Engineer: The target is the CopG protein from Vibrionaceae, possibly a single domain of it: MKSKLAALSFALLSTSVFAASGITYKSPYCGCCKEWVKHMEDNGFEMKSEDHVNMNPIKMKLGIKPELASCHTTVIDGYLFEGHIPASDVKAFLEQKPKLAGLAVPGMPVGSPGMEYGDQKDPYDVVGFSKSGMTVVFNSHNKD

The starting design is an 89-residue minibinder: GEDEDEEFYAEYYEWVDEVEDPMKKLLKKILGIDDNMADKFFYKALPIVFKEMKKRAKKLNKKERKRLFIKLMNKIMKKKIKKYLKKKR

Predicted starting complex, target first:
Amino acid sequence: MKSKLAALSFALLSTSVFAASGITYKSPYCGCCKEWVKHMEDNGFEMKSEDHVNMNPIKMKLGIKPELASCHTTVIDGYLFEGHIPASDVKAFLEQKPKLAGLAVPGMPVGSPGMEYGDQKDPYDVVGFSKSGMTVVFNSHNKD
Amino acid sequence: GEDEDEEFYAEYYEWVDEVEDPMKKLLKKILGIDDNMADKFFYKALPIVFKEMKKRAKKLNKKERKRLFIKLMNKIMKKKIKKYLKKKR
């Protein structure tokens, strides 16, 4: 007779390991980029950085549209993450795997991760984008 | 987007590459701001300039498009400098 052995005992206790790894392209002179990378690491990402004195060829090669461009560009699991995106939104995106190329936070809003200036918090959108240039609002912050 | 937009983006990024460091150095000198704020001013100007370039550049040759880009960047940067100095006072 077939044994009904559902050994679902592999523990979900290892859920503390969110082990997505990524590479961030940034200028060596970008302090806020370093702070954003630390924010990602504090939230369980394994991050590598590559310093490029000129970021614009990198953005062009990866297909980042100029209206979305920010100070750094990150690749995780083949998706693009442009700028100071909260780690929670990156996690949600990677979990949902929408039919998009990535997320962006254009304009480097004050209060986004790595852009903290006292208590000031600019309202901003996290924008999902397609390779063709379509955009949608993925999430919003500091809008009330 | 359309594929011709990607060829325009490549041309645009070539011009951005040329002006980014000089303009950010000038911002830091004029406004007394740090690198992060100079980056913020620069990257906030790009979508405004790009939107205007998409309206006006199709009728222009490459030399005229570059000249228009530089003119628009200077105009937007001057406007942001004025606004920043007004708030600081």
């Amino acid at each position: 007779m077939k044994s009904k052995l559902a050994a679902l005992s592999f523990a979900l206790l290892s859920t503390s390991v969110f082990a997505a790894s990524g590479i961030t392209y940034k200028s060596p002179y970008c302090g806020c980029c370093k702070e954003w990378v630390k924010h990602m690491e504090d939230n369980g990402f394994e991050m590598k950085s590559e310093d490029h004195v000129n970021m614009n060829p990198i953005k062009m090669k990866l297909g980042i549209k100029p209206e979305l461009a920010s100070c750094h560009t990150t690749v995780i699991d083949g998706y693009l993450f442009e700028g100071h995106i909260p780690a929670s939104d990156v996690k949600a995106f990677l979990e949902q795997k929408p039919k998009l190329a990535g997320l962006a936070v254009p304009g480097m809003p004050v209060g986004s991760p790595g852009m903290e200036y006292g208590d000031q918090k600019d309202p901003y959108d996290v924008v999902g984008f397609s390779k063709s240039g379509m955009t949608v609002v993925f999430n919003s912050h500091n809008k009330d | 987007g359309e594929d011709e937009d990607e060829e325009f983006y490549a041309e645009y990024y070539e011009w951005v590459d040329e002006v980014e460091d000089p303009m950010k150095k000038l911002l830091k000198k004029i406004l007394g701001i740090d690198d992060n704020m100079a980056d913020k001013f620069f990257y906030k100007a790009l979508p405004i300039v790009f939107k205007e370039m998409k309206k006006r550049a199709k009728k222009l040759n490459k030399k005229e498009r570059k000249r228009l880009f530089i003119k628009l960047m200077n105009k937007i940067m001057k406007k942001k400098i004025k606004k920043y100095l007004k708030k600081k006072r």

Analyst: All structures and outcomes discussed here are computed predictions, not measurements.

Engineer: What happens to predicted affinity when the binder gets D to L at position 17 and D to W at position 39?

Analyst: It holds steady, so neither substitution is kept. In the binder's first helix, D17 hydrogen-bonds to target N54 and touches N56, whereas leucine only rests against N54. In the second helix, W39 keeps the contact with target M108 and adds S27 and C71. A loss and a gain may cancel, or both may matter little.

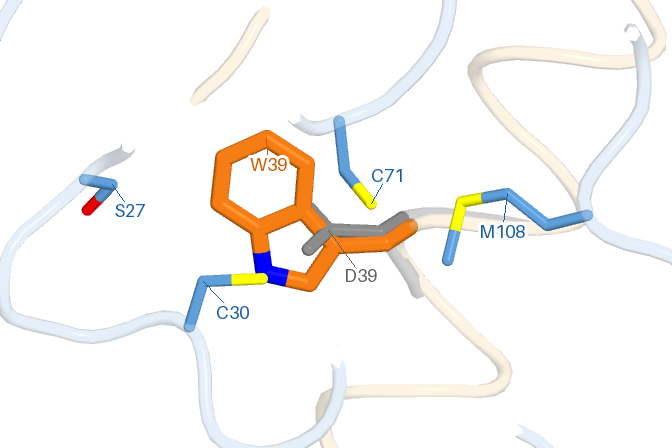
D to W at position 39 near target S27, C30, C71 and M108, with the old side chain gray, the new one orange and target residues blue. In every panel, a dashed line is a polar contact in that particular model; the text goes by what most predictions agree on, which may be fewer bonds.

Engineer: Is binding impaired by N to D at position 36?

Analyst: Not at all; it's predicted to be enhanced, and this variant becomes the parent sequence. In the second helix, N36 hydrogen-bonds to the backbone of target C32 and touches Y117. Aspartate gives up Y117 but bonds to the backbone of both G31 and C32. A carboxylate is a good acceptor for backbone NH groups, which plausibly explains the gain.

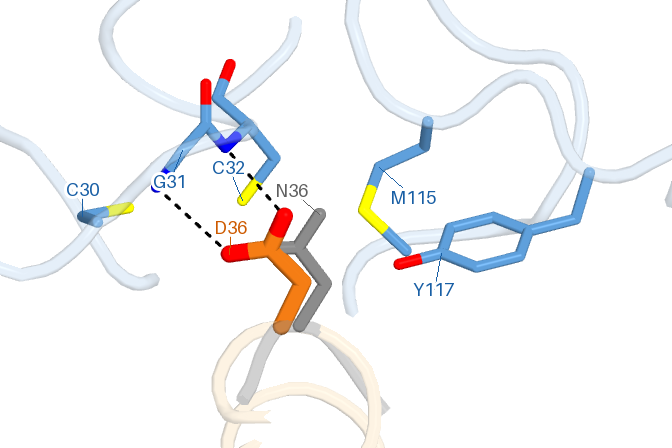
N to D at position 36, with target C30, G31, C32, M115 and Y117.

Engineer: After D to E at position 36, is the binder expected to bind more or less avidly?

Analyst: Far less avidly, it seems, so D36 stays. The variant has no reliable modelled placement, so its contacts can't be read. Since the charge is the same, I infer that the extra methylene spoils the fit against target G31 and C32.

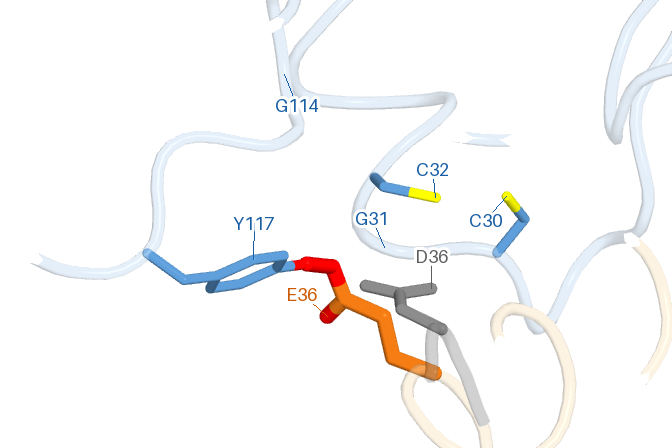
D to E at position 36, with target C30, G31, C32, G114 and Y117.

Engineer: Say whether K to L at position 44 raises predicted binding.

Analyst: It doesn't; it lowers it, and lysine stays. K44, in the second helix, only grazes target G107, while leucine sits against it. That closer contact doesn't explain the decline; perhaps this spot prefers a flexible, charged side chain.

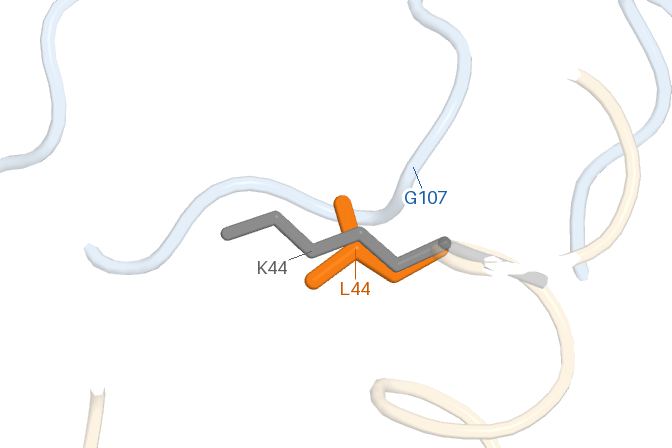
K to L at position 44, with target G107.

Engineer: Is the variant with Y to L at position 43 and P to K at position 47 a stronger or weaker binder than the parent sequence?

Analyst: Neither; it's modelled about on par and isn't adopted. Both sites are in the second helix. Leucine covers the same target residues as tyrosine, A69, S70, C71 and M108, suggesting that a sizeable hydrophobic group can do this job. P47 rests on target E67, whereas lysine only brushes E67 and P106. Binder K40 also loses touch with target M115.

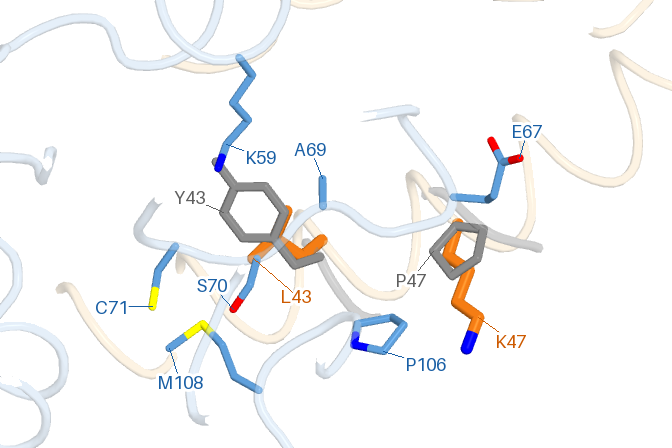
Y to L at position 43 and P to K at position 47, with target E67, A69, S70, C71, P106 and M108.

Engineer: How would you classify the predicted effect on binding of E to Q at position 20?

Analyst: Increased, and Q20 is carried forward. Both residues hydrogen-bond from the first helix to target N56, but the neutral amide can donate as well as accept, which may suit an asparagine partner. Elsewhere, binder Y43 gains a hydrogen bond to the backbone of target S70, and binder K44 settles against target G107, so the benefit may be partly indirect.

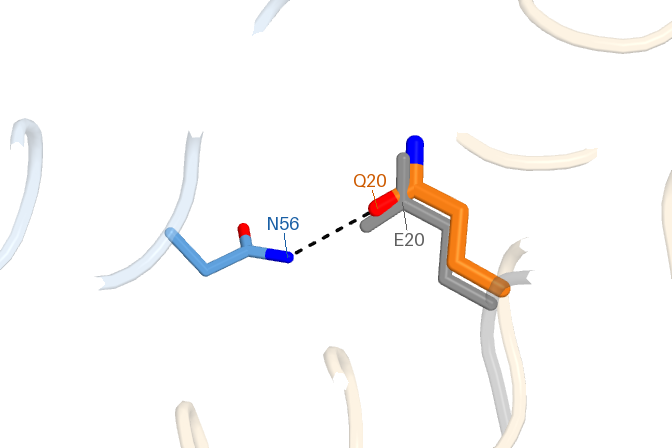
E to Q at position 20, with target N56.

Engineer: What does D to N at position 17 do to computed affinity?

Analyst: Affinity holds steady, and the parent sequence stands. D17 now hydrogen-bonds to target N54 and N56, while asparagine keeps only the N54 bond. Apparently the charge and the N56 bond are dispensable.

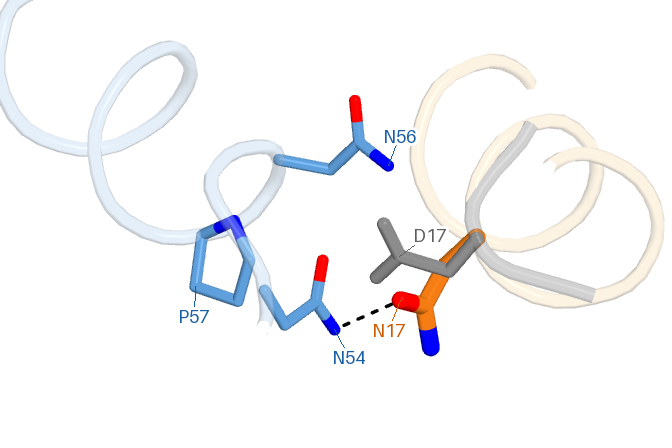
D to N at position 17, with target N54, N56 and P57.

Engineer: Is binding impaired by E to A at position 6 together with Q to R at position 20?

Analyst: Yes, it's predicted to be impaired, and both are dropped. E6, in the first helix, only skims target M60, and alanine makes no lasting contact. Arginine loses Q20's hydrogen bond to target N56 and finds no stable partner, although the backbone of binder Y13 picks up a bond to N56. I suspect position 20, but the substitutions aren't separated.

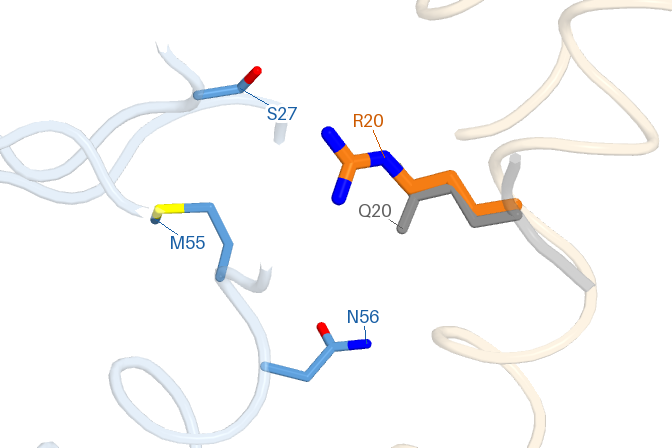
Q to R at position 20, with target S27, M55 and N56.

Engineer: After Y to N at position 43, does the binder hold the target more or less avidly?

Analyst: Much less avidly in the prediction, so tyrosine stays. Asparagine reaches only target M108, losing A69, S70, C71 and the S70 backbone bond. Binder A10 also parts from target M60, and binder K40 and K44 from target G107. Given that leucine was tolerated, lost hydrophobic bulk seems the likely cause.

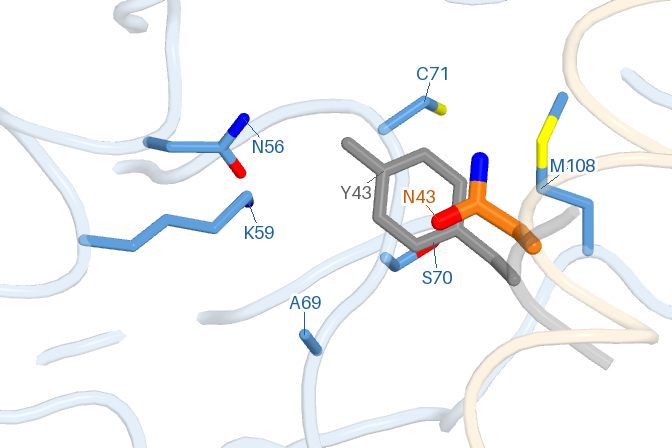
Y to N at position 43, with target K59, A69, S70, C71 and M108.

Engineer: Do D to L at position 17 and Y to T at position 43 raise predicted binding?

Analyst: They don't; they lower it sharply, and neither is kept. No trustworthy bound arrangement emerges. The substitutions remove D17's hydrogen bonds to target N54 and N56, and the ring covering target A69, S70, C71 and M108. L17 was tolerated in an earlier pair, so threonine's small size is the likelier cause, though unproven.

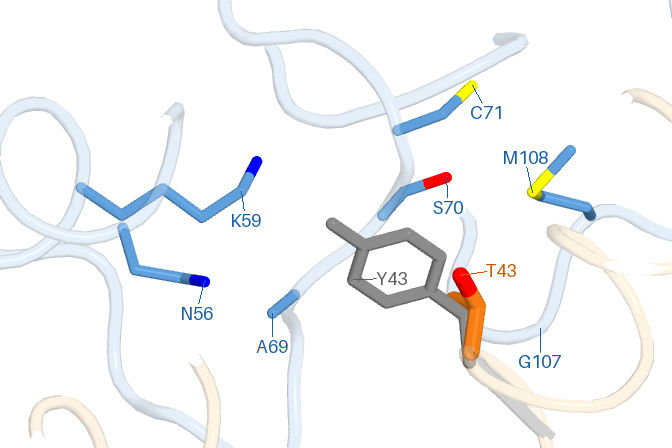
Y to T at position 43, laid onto the parent sequence's pose, with target A69, S70, C71, G107 and M108.

Engineer: With D to N at position 17 and K to R at position 40, is the variant stronger or weaker than the parent sequence?

Analyst: Stronger, as modelled, and both are carried forward. N17 still bonds to target N54 and touches N56. In the second helix, R40 keeps lysine's contacts with target M108, V110 and M115, its M108 backbone bond and its salt bridge to D122, but loses a backbone bond to G107. N17 alone changed little, which points to arginine, at least in this pairing. The contacts don't show why, though its broad guanidinium group may suit D122 better.

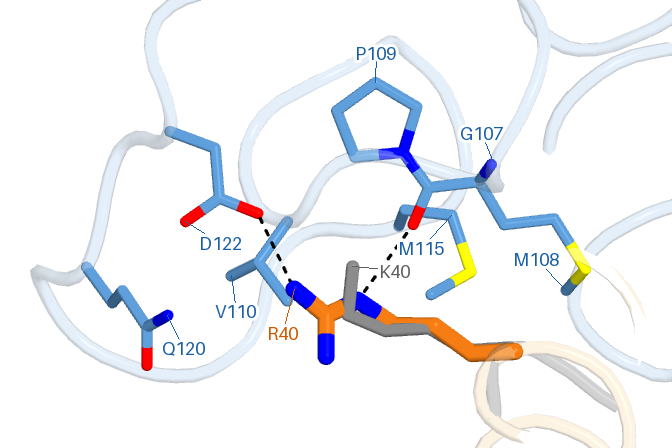
K to R at position 40, with target G107, M108, V110, M115 and D122.

Engineer: Classify the predicted effect of D to S at position 39 on binding.

Analyst: Unchanged, so D39 remains. Serine touches target M108 just as aspartate does, suggesting that the negative charge contributes little here.

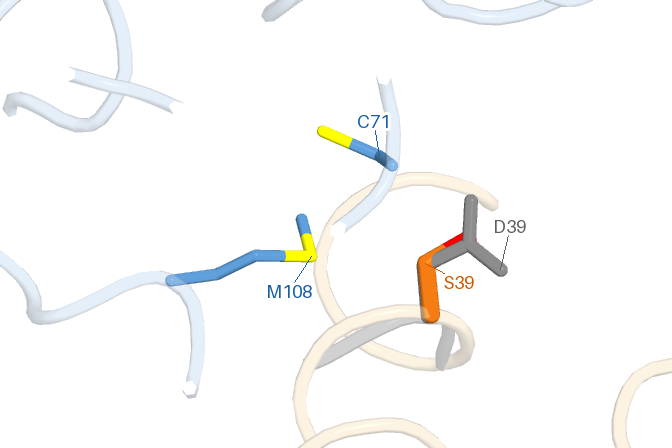
D to S at position 39, with target C71 and M108.

Engineer: What happens to affinity with K to R at position 44?

Analyst: It's expected to hold steady, and lysine is retained. Both lie against target G107. That fits the idea that a long, charged side chain suits this spot better than leucine.

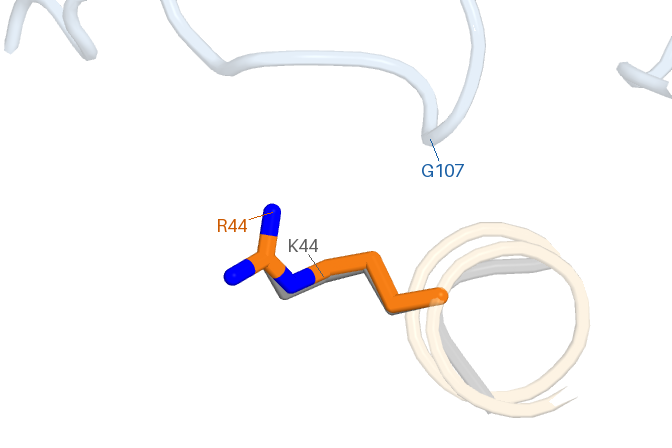
K to R at position 44, with target G107.

Engineer: Is binding impaired by Y to Q at position 12 plus P to R at position 47?

Analyst: No, it's predicted to be enhanced, and both enter the parent sequence. Q12, in the first helix, keeps tyrosine's contact with target P66. Where proline simply rested on target E67, arginine hydrogen-bonds to its backbone and reaches P106. Binder K54 gains a salt bridge to E67, while binder D34 loses its bond to target Y117. The new bonds around E67, or removing a proline from a helix, could help, but neither substitution is isolated.

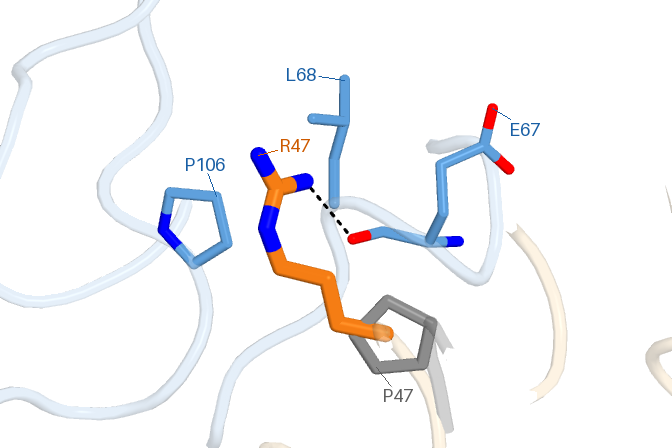
P to R at position 47, with target E67, L68 and P106.

Engineer: After D to I at position 39, is binding more or less avid?

Analyst: Less avid, by the prediction, so aspartate stays. Isoleucine touches target M108 too, leaving the drop unexplained by contacts. Size alone is an unlikely reason, since tryptophan was tolerated in a pair; branching close to the backbone may fit poorly.

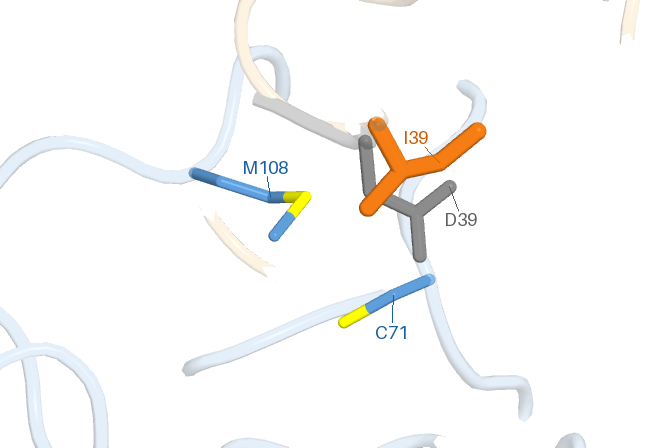
D to I at position 39, with target C71 and M108.

Engineer: Say whether Y to L at position 9 with V to I at position 16 raises predicted binding.

Analyst: It does, and both of these first-helix substitutions are kept. L9 retains tyrosine's contacts with target K65 and P66 and adds M60 and G63. V16 hardly reaches target N56, whereas I16 leans on P66. Together they probably fit this largely nonpolar patch more snugly, though their shares are unknown.

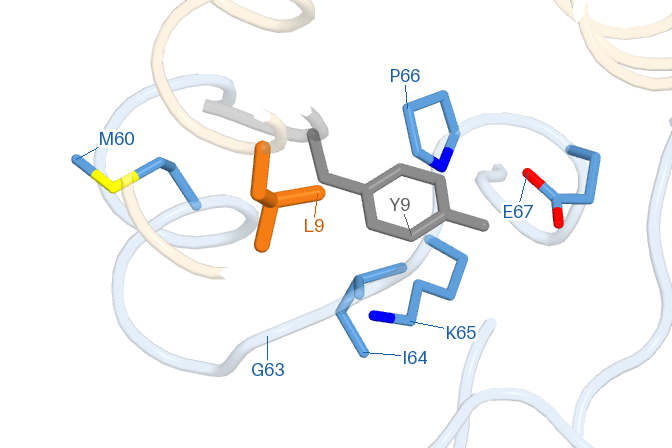
Y to L at position 9, with target M60, G63, I64, K65 and P66.

Engineer: Is the variant with M to I at position 77 and K to R at position 87 stronger or weaker than the parent sequence?

Analyst: Neither; it's predicted to be about on par and isn't adopted. Both sites lie in the third helix and make no persistent target contact before or after, which probably explains the lack of effect.

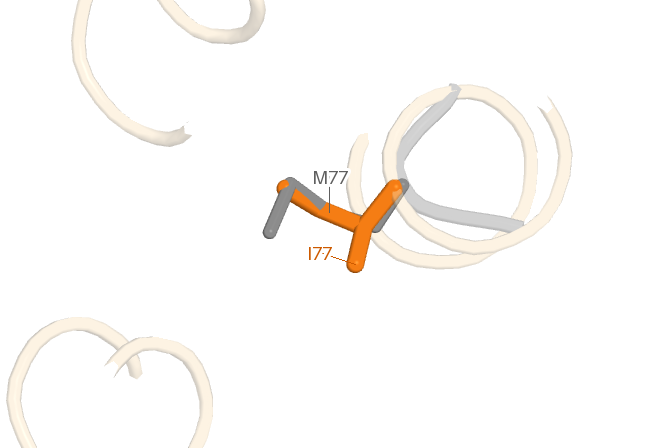
M to I at position 77, with no target residue close enough to draw.

Engineer: Which design is best overall?

Analyst: The one carrying L9, Q12, I16, N17, Q20, D36, R40 and R47. It has a confidently modelled interface and is predicted to bind far better than the starting design: GEDEDEEFLAEQYEWINEVQDPMKKLLKKILGIDDDMADRFFYKALRIVFKEMKKRAKKLNKKERKRLFIKLMNKIMKKKIKKYLKKKR

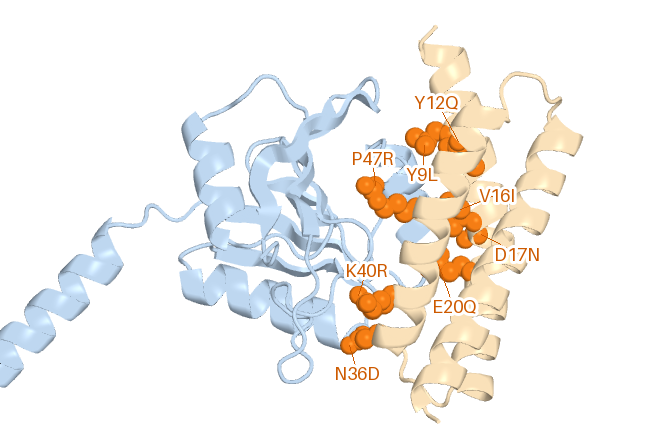
The whole final complex, with the target pale blue, the binder pale orange and side chains that differ from the start as orange spheres.

Engineer: So what does this target want from a binder?

Analyst: In the binder's second helix, the predictions favor a short carboxylate at 36 for the backbone of target G31 and C32, and arginine at 40 against target M108, V110, M115 and D122. They favor a large hydrophobic side chain at 43 over target A69 to C71, and a long, positive one at 44. Binder R47, F50 and K54 gather around target E67, though R47 was favored only together with Q12, and the other two were never varied.

In the first helix, they favor the aliphatic pair L9 and I16, which join the unvaried Y13 on the target's M60 to P66 patch, and amides at 17 and 20 for target N54 and N56.

They argue most strongly against glutamate at 36 and small polar residues at 43, and also against leucine at 44, isoleucine at 39 and, less certainly, arginine at 20.